# Mutations in an antibody Fv against a bacterial DUF4160 domain-containing protein

The target is a DUF4160 domain-containing protein from Bacteria, shown here as a sequence that may be one domain of it: MPTVLRKNGFRFHFYFADEFEPPHIHVEKGGNGCKFWLQPIGLSRNEGFKQHELNKIYHIIEENHGQLLAAWRTRFGHL

The first parent sequence is an antibody Fv with a heavy chain (HC) and a light chain (LC), each numbered sequentially: VH: QVQLQQSGPELVRPGASVKMSCKASGYTFTDYAMHWVKQRPGQALEWIGMIVPDSGGTTLNQKFRGKATLNVDKSSNTAYMQLSSLTSEDSAVYYCARADDALDYWGQGTTLTVSS VL: DIQMTQSPASLSASVGETVTITCRASENILDALTWYQQKQGKSPQLLVYNTDKLFEGVPSRFSGSGSGTQFSLKINSLQPEDFGGYFCQHDYVKPFTFGGGTKLEVK

The predicted pose of the binder on its target:
């Protein structure tokens, strides 16, 4: 699966199993992972990130929201 | 240990249909998409399509619309592919493969021979 | 559909040599390029995903590189078990097409 965005060591990506879900993004760094919805932006699941890291991830998603939604549309064909 | 056990070889006549299976073990079946791939000698592998077991949702390569149908049985952790209106062009080895970041575990393949 | 052009179609090399296999995409696929190994009569095995990520248990003599439309798989210091088939696949957009393959044979 393509890396959609890489920022501050975070990798923003999709999974094949995301095909039929509402728009979201997976984020990984150093063995930790999380899932954020994109419409609206909100944490869905956290696996190991601390709150300050989740806050950083949230702000990166906010700043790149249009790019992340466009990547979703390109990969899955819907919003 | 992740394993994908496919059903045995099939010898069928043109015009028939066949249904092959892919039984998964060693992981949570509903957490990963299952892909199907066709392999013929002397040709590139072809992506047939995928199914997301949790929803039962499918997507197919346009080339295989009307040819392939994908299903799952979540209670038995088994994915199925049916091929219809068989011709000699359908003679191939067919693989199921689990999808994480890529197709990380493959079944052993099911050989289909379509013979008149 | 995105066409994947793989080269060479076949390659002869000796144990201990370094070889490189290439894949070219007809369109930008970012880093969505995966390499598989397939030995004669066996199922494919994942080697490298996302261009340069080694799958668990894959020897470090395998490395992937590239971006956009040009990608390479390099095998340093070939071992006897490395001879066989290699092919790439993209997973940027559907359908997820494969390269035509490379047969790596012992010289």
């Amino acid at each position: 699966m393509p890396t959609v965005l890489r920022k501050n060591g975070f990798r923003f990506h999709f999974y094949f199993a995301d095909e039929f879900e509402p728009p979201h993004i997976h984020v990984e760094k150093g063995g930790n992972g999380c899932k954020f919805w994109l419409q609206p932006i909100g944490l869905s699941r956290n696996e190991g990130f601390k709150q300050h890291e989740l806050n950083k991830i949230y702000h990166i998603i906010e700043e790149n929201h249009g790019q992340l939604l466009a990547a979703w549309r390109t990969r899955f064909g819907h919003l | 240990q992740v394993q994908l056990q496919q059903s045995g070889p099939e010898l069928v006549r043109p015009g028939a249909s066949v249904k092959m299976s892919c039984k998964a073990s060693g992981y949570t079946f509903t957490d990963y998409a299952m892909h199907w791939v066709k392999q013929r000698p002397g040709q590139a592998l072809e992506w047939i399509g995928m199914i997301v077991p949790d929803s039962g949702g499918t997507t197919l390569n346009q080339k295989f619309r009307g040819k392939a149908t994908l299903n799952v049985d979540k209670s038995s952790n088994t994915a199925y592919m049916q091929l219809s209106s068989l011709t000699s062009e359908d003679s191939a080895v067919y693989y199921c493969a689990r999808a994480d970041d890529a197709l990380d575990y493959w079944g052993q393949g099911t050989t289909l021979t379509v013979s008149s | 559909d995105i066409q994947m052009t793989q080269s060479p179609a076949s390659l002869s090399a000796s144990v201990g040599e370094t070889v490189t296999i290439t894949c070219r995409a007809s369109e930008n696929i970012l880093d969505a390029l995966t390499w598989y190994q397939q030995k004669q009569g066996k199922s494919p095995q994942l080697l490298v995903y996302n261009t340069d990520k080694l799958f668990e248990g894959v020897p470090s003599r395998f490395s992937g590189s590239g971006s956009g439309t040009q990608f390479s798989l390099k095998i340093n210091s070939l071992q006897p078990e490395d001879f066989g088939g290699y092919f790439c696949q993209h997973d940027y957009v559907k359908p997820f097409t494969f390269g035509g393959g490379t047969k790596l044979e012992v010289k």

No experimental measurement stands behind what follows; structures and binding effects alike are computational predictions.

1. The HC mutation V52->I, in CDR-H2, is worth a look, because it is predicted to impair binding to the target severely. In the parent sequence, V52 rests against target F20. The mutation adds only one carbon and keeps the side chain greasy and branched, yet the model finds no reliable placement for the mutant on the target. There are therefore no new contacts to explain the loss; a shortage of room for the extra carbon is one possible reason. The parent sequence keeps V52.

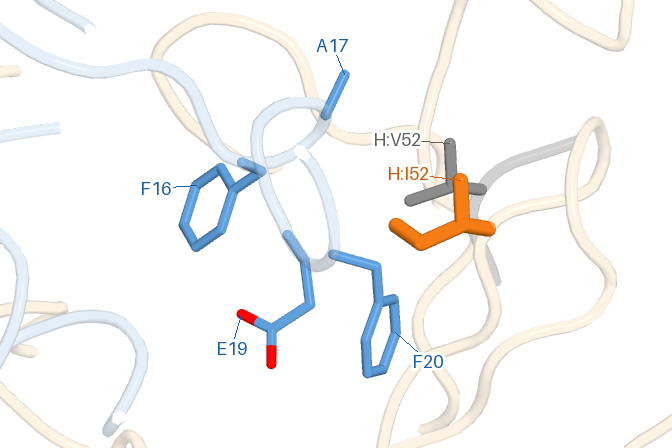
Close-up of HC V52->I, with the old side chain in gray, the new one in orange and target residues F16, A17, E19 and F20 in blue. Only one of the repeated predictions is pictured each time, with dashes for its possible hydrogen bonds; the discussion ignores those that don't recur across predictions.

2. In silico, the HC mutation D100->I, in CDR-H3, should raise affinity for the target. D100 makes only marginal contact with target M1, Y15 and F16. I100 lies against Y15, and its backbone hydrogen-bonds with the backbone of F16. The neighbouring HC D101 also comes to rest on Y15, while LC K53 is no longer close to the like-charged R6. The likely reason is that a greasy side chain suits an aromatic neighbour better than a charged one does. I100 enters the parent sequence.

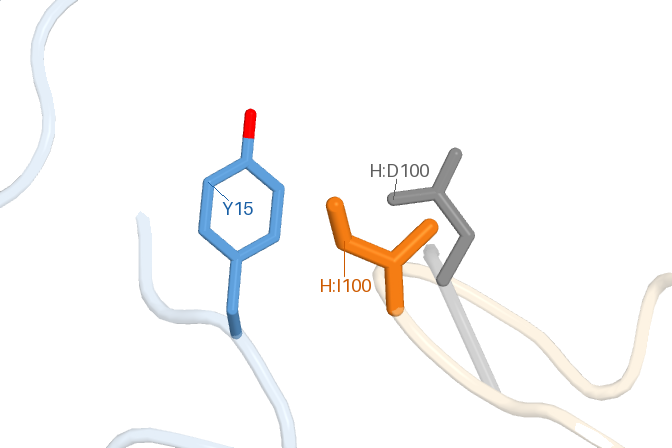
Close-up of HC D100->I beside target residue Y15.

3. Should the LC mutations A32->V, in CDR-L1, and N50->Q, in CDR-L2, be adopted together, the target is predicted to be held far more weakly. In the parent sequence, A32 touches target P2, and the N50 side chain hydrogen-bonds to the backbone of M1 and to R11. Both replacements are conservative in kind but larger, and neither can be placed with confidence in the mutant. Added bulk may be the difficulty, but the pair cannot show which mutation does the harm. The parent sequence keeps A32 and N50.

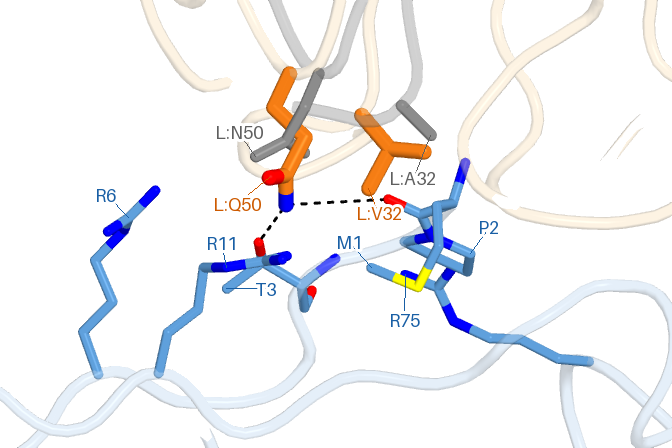
Close-up of LC A32->V and N50->Q, with target residues M1, P2, T3, R6, R11 and R75.

4. The HC mutation A99->L, in CDR-H3, greatly weakens predicted binding to the target. A99 is a small residue lying against target F16. Leucine is also apolar, so polarity is not what changes; size is. The model offers no dependable position for L99, which leaves the loss without a contact to blame, though crowding near F16 is a reasonable inference. The parent sequence keeps A99.

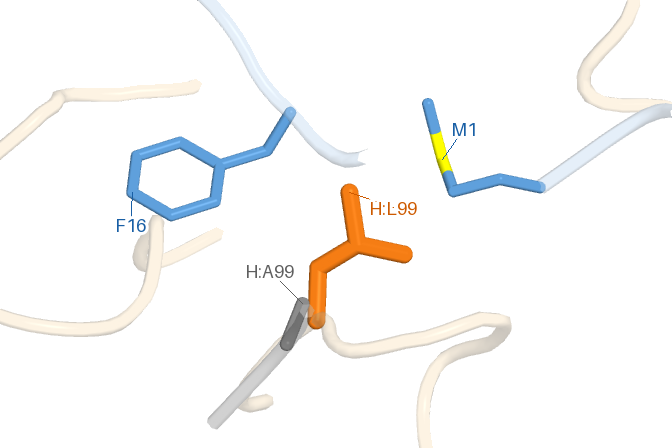
Close-up of HC A99->L, with target residues M1 and F16.

5. So, the HC D101->V mutant, altered in CDR-H3, versus the parent sequence: the mutant is predicted to bind far more weakly. D101 does several jobs: its backbone pairs with that of target M1, its side chain hydrogen-bonds to the M1 backbone and forms a salt bridge with R11, and it touches M1 and Y15. V101 keeps the backbone pairing and the Y15 contact but loses the rest. LC N50 also loses its hydrogen bond to R11, and LC K53 again sits near R6. Valine has no charge to offer an arginine, which probably accounts for much of the loss. The parent sequence keeps D101.

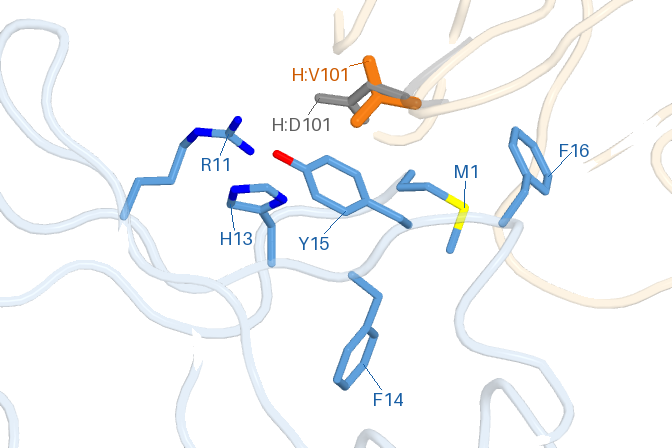
Close-up of HC D101->V, with target residues M1, R11, H13, F14, Y15 and F16.

6. The HC mutation A33->V, in CDR-H1, is worth a look, because it is predicted to improve binding to the target. A33 lies against target F16; V33 keeps that contact and reaches A17 as well. Elsewhere, HC L103 now touches F16, and the backbone of LC Y92 hydrogen-bonds to R75. The larger apolar side chain plausibly covers more of the target's greasy surface here. V33 enters the parent sequence.

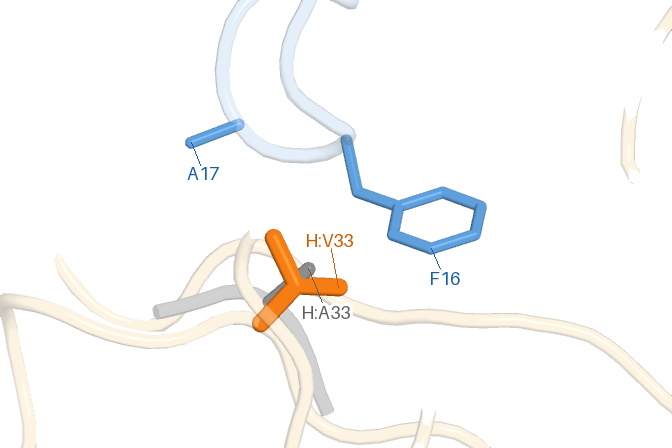
Close-up of HC A33->V, with target residues F16 and A17.

7. In silico, the HC mutation I100->S, in CDR-H3, should lower affinity for the target. I100 contacts target Y15 and pairs through its backbone with F16. S100 loses both interactions and only grazes F16. The effect spreads: HC M50 and L103 lose their contacts with F16, and D101 leaves Y15. Serine is small and polar, so it probably cannot replace the apolar cover that isoleucine gives. The parent sequence keeps I100.

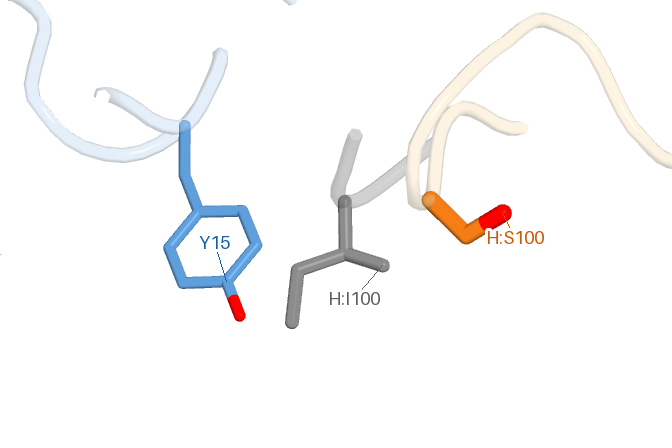
Close-up of HC I100->S beside target residue Y15.

8. Should the HC mutation A102->Y, in CDR-H3, be adopted, the target is predicted to be held about equally tightly. A102 makes only slight contact with target F16, and Y102, despite its much larger aromatic ring, does no more. Small changes appear elsewhere: HC V52 touches A17, LC K94 touches E19, and LC K53 is no longer near R11. The new ring seems to add little because it gains no real contact of its own. The parent sequence keeps A102.

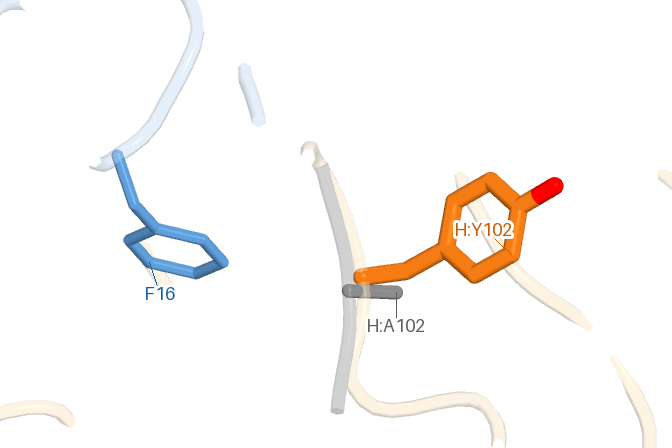
Close-up of HC A102->Y beside target residue F16.

9. The LC mutation K94->H, in CDR-L3, weakens predicted binding to the target. K94 forms a salt bridge with target E19, although it also lies near the like-charged R75. H94 turns its attention to R75, with a hydrogen bond and direct contact, but gives up E19. HC M50 also loses F16. Losing a firmly positive partner for the glutamate is the likeliest cost, and the new R75 contacts do not appear to repay it. The parent sequence keeps K94.

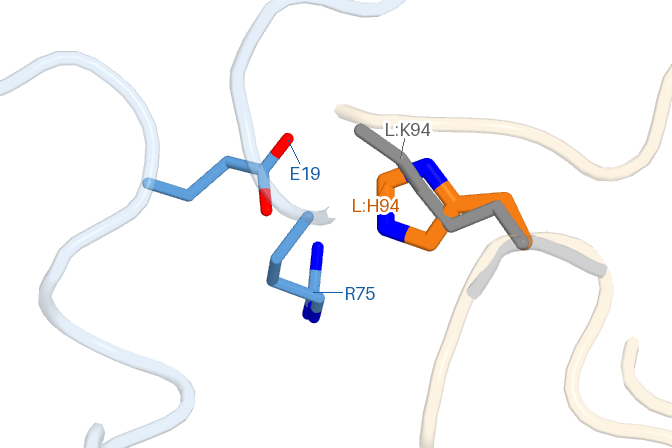
Close-up of LC K94->H, with target residues E19 and R75.

10. So, the HC A99->S and I100->S double mutant, altered in CDR-H3, versus the parent sequence: the mutant is predicted to bind more weakly. S99 still touches target F16, as A99 does. S100 loses both its contact with Y15 and its backbone pairing with F16, and HC M50 and L103 again leave F16. I100->S alone is also predicted to weaken binding, so it may explain this result; what A99->S contributes remains unknown. The parent sequence keeps A99 and I100.

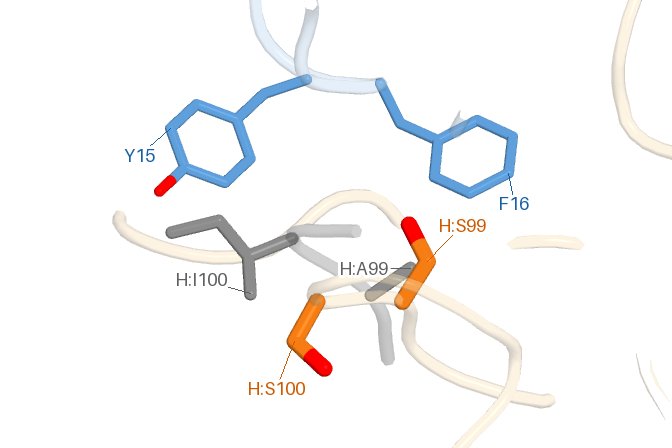
Close-up of HC A99->S and I100->S, with target residues Y15 and F16.

11. The LC mutation V93->M, in CDR-L3, is worth a look, because it is predicted to impair binding to the target. V93 sits against target T74. M93 is longer and still apolar, yet it only brushes T74 and R75. The backbone hydrogen bond to R75 passes from LC Y92 to LC D91, so that interaction is moved rather than lost. The compact valine seems to suit T74 better than a long, flexible side chain. The parent sequence keeps V93.

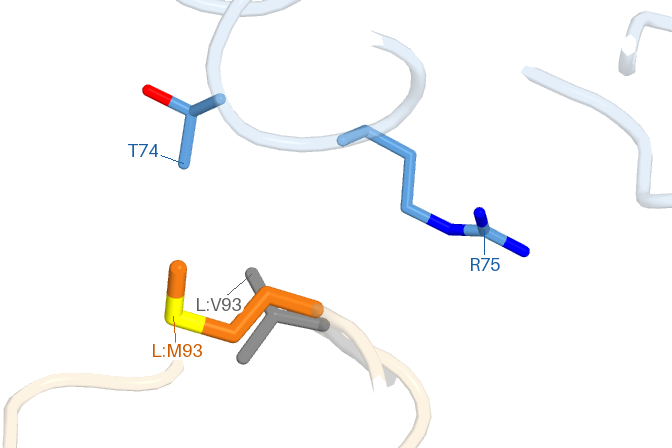
Close-up of LC V93->M, with target residues T74 and R75.

12. In silico, the LC mutations D31->R, in CDR-L1, and D91->N, in CDR-L3, together should sharply lower affinity for the target. D31 hydrogen-bonds to target T3, through both its side chain and its backbone, and forms a salt bridge with R6. The D91 side chain hydrogen-bonds to the M1 backbone and touches M1 and F16. Neither new residue has a trustworthy placement. An arginine at position 31 would bring positive charge towards R6, a likely source of repulsion, but the two effects cannot be separated. The parent sequence keeps both aspartates.

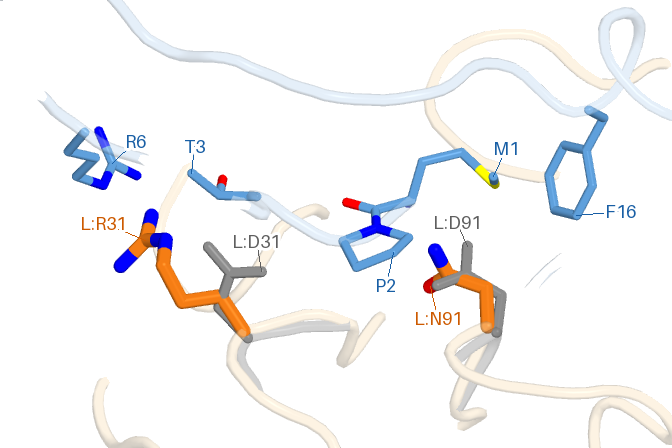
Close-up of LC D31->R and D91->N, with the mutant laid onto the parent pose and target residues M1, P2, T3, R6 and F16.

13. Should the HC mutation T58->S, in CDR-H2, and the LC mutation F96->L, in CDR-L3, be adopted together, the target is predicted to be held more tightly. T58 and S58 both make only faint contact with target F20. F96 touches F16 and R75, whereas L96 keeps F16 alone. LC K94 now also touches E19, and the backbone hydrogen bond to R75 passes from LC Y92 to LC D91. These modest shifts do not clearly explain the gain, nor can it be credited to either mutation. S58 and L96 enter the parent sequence.

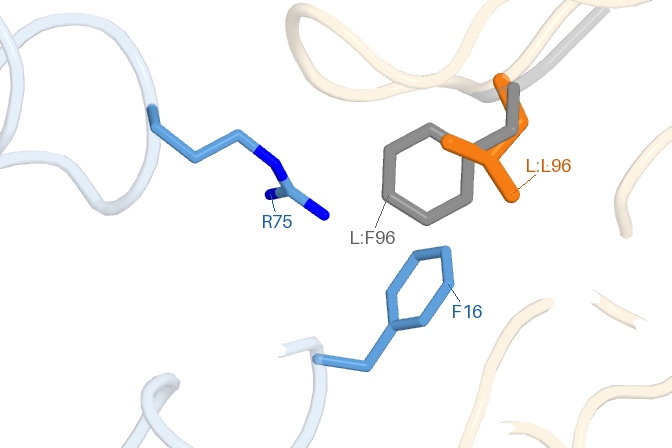
Close-up of LC F96->L, with target residues F16 and R75.

14. The LC mutations D91->L and K94->P, both in CDR-L3, together greatly weaken predicted binding to the target. D91 gives up its hydrogen bonds to the M1 backbone and to R75, and L91 retains only F16. K94 gives up its salt bridge with E19, and P94 rests on R75 instead. HC T59 also leaves E19, and LC Y92 leaves T74, though its backbone regains R75. Two charged residues become uncharged, which probably costs polar binding, but the shares are unknown. The parent sequence keeps D91 and K94.

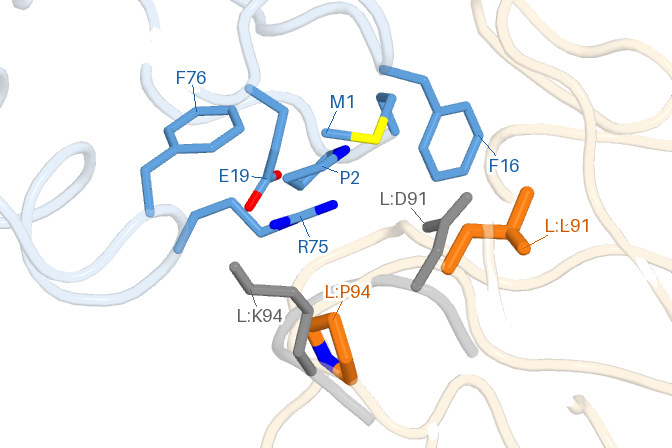
Close-up of LC D91->L and K94->P, with target residues M1, P2, F16, E19, R75 and F76.

15. So, the HC D101->G mutant, altered in CDR-H3, versus the parent sequence: the mutant is predicted to bind far more weakly. D101 pairs with the target M1 backbone through both its backbone and its side chain, and touches Y15. Glycine has no side chain to do this work, and the model gives no secure pose from which to read replacement contacts. Loss of the acidic group is a reasonable explanation, and it also fits the valine mutant. The parent sequence keeps D101.

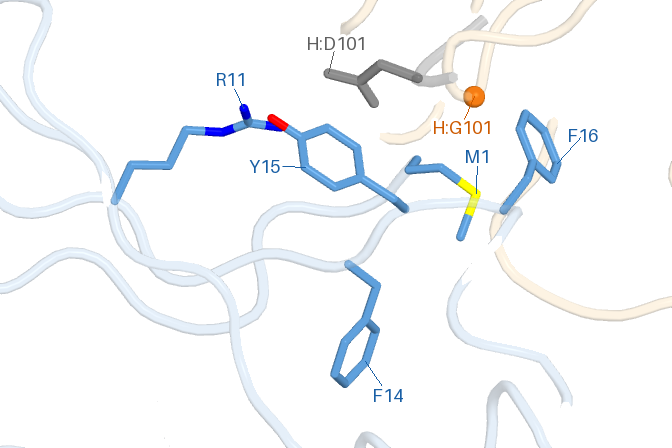
Close-up of HC D101->G, with the mutant laid onto the parent pose and target residues M1, R11, F14, Y15 and F16.

The overall best design carries HC A33->V, T58->S and D100->I with LC F96->L, and is predicted to bind far better than the starting Fv: VH: QVQLQQSGPELVRPGASVKMSCKASGYTFTDYVMHWVKQRPGQALEWIGMIVPDSGGSTLNQKFRGKATLNVDKSSNTAYMQLSSLTSEDSAVYYCARAIDALDYWGQGTTLTVSS VL: DIQMTQSPASLSASVGETVTITCRASENILDALTWYQQKQGKSPQLLVYNTDKLFEGVPSRFSGSGSGTQFSLKINSLQPEDFGGYFCQHDYVKPLTFGGGTKLEVK

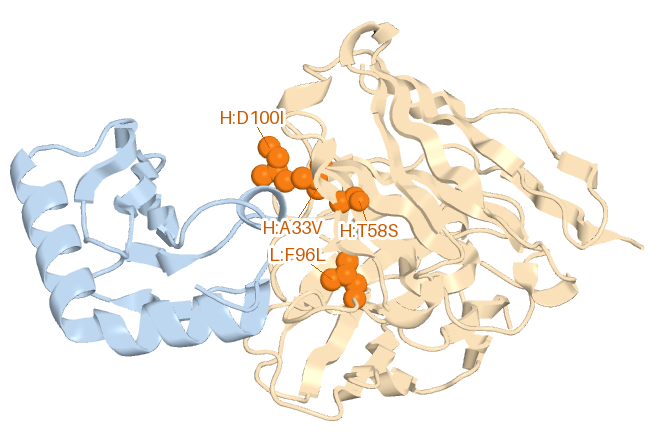
The whole final complex, with the target in pale blue, the binder in pale orange and the side chains that differ from the start as orange spheres.

What this target wants from a binder, as far as the predictions show, is an apolar surface around F16 framed by well-placed charges. HC position 33 favors valine over alanine, and HC position 100 favors isoleucine over aspartate or serine, beside Y15. HC A99 is best left small: leucine is predicted to fail there, while serine was tried only alongside another mutation. HC V52 and LC V93 are best left as valine, since even modest enlargement is predicted to cost binding.

HC D101 needs its acidic side chain near M1; neither valine nor glycine is predicted to replace it. LC K94 should stay positive to meet E19, as the histidine mutant suggests. LC D31, facing T3 and R6, and LC D91, near M1 and R75, look valuable, as do LC A32 and N50, but these four were changed only in pairs, so the case for each is weaker. Leucine at LC position 96 is acceptable in the best design, though its own benefit is unproven. The predictions favor avoiding extra bulk in tight places, polar residues against Y15, and the loss of charges that meet an opposite charge on the target.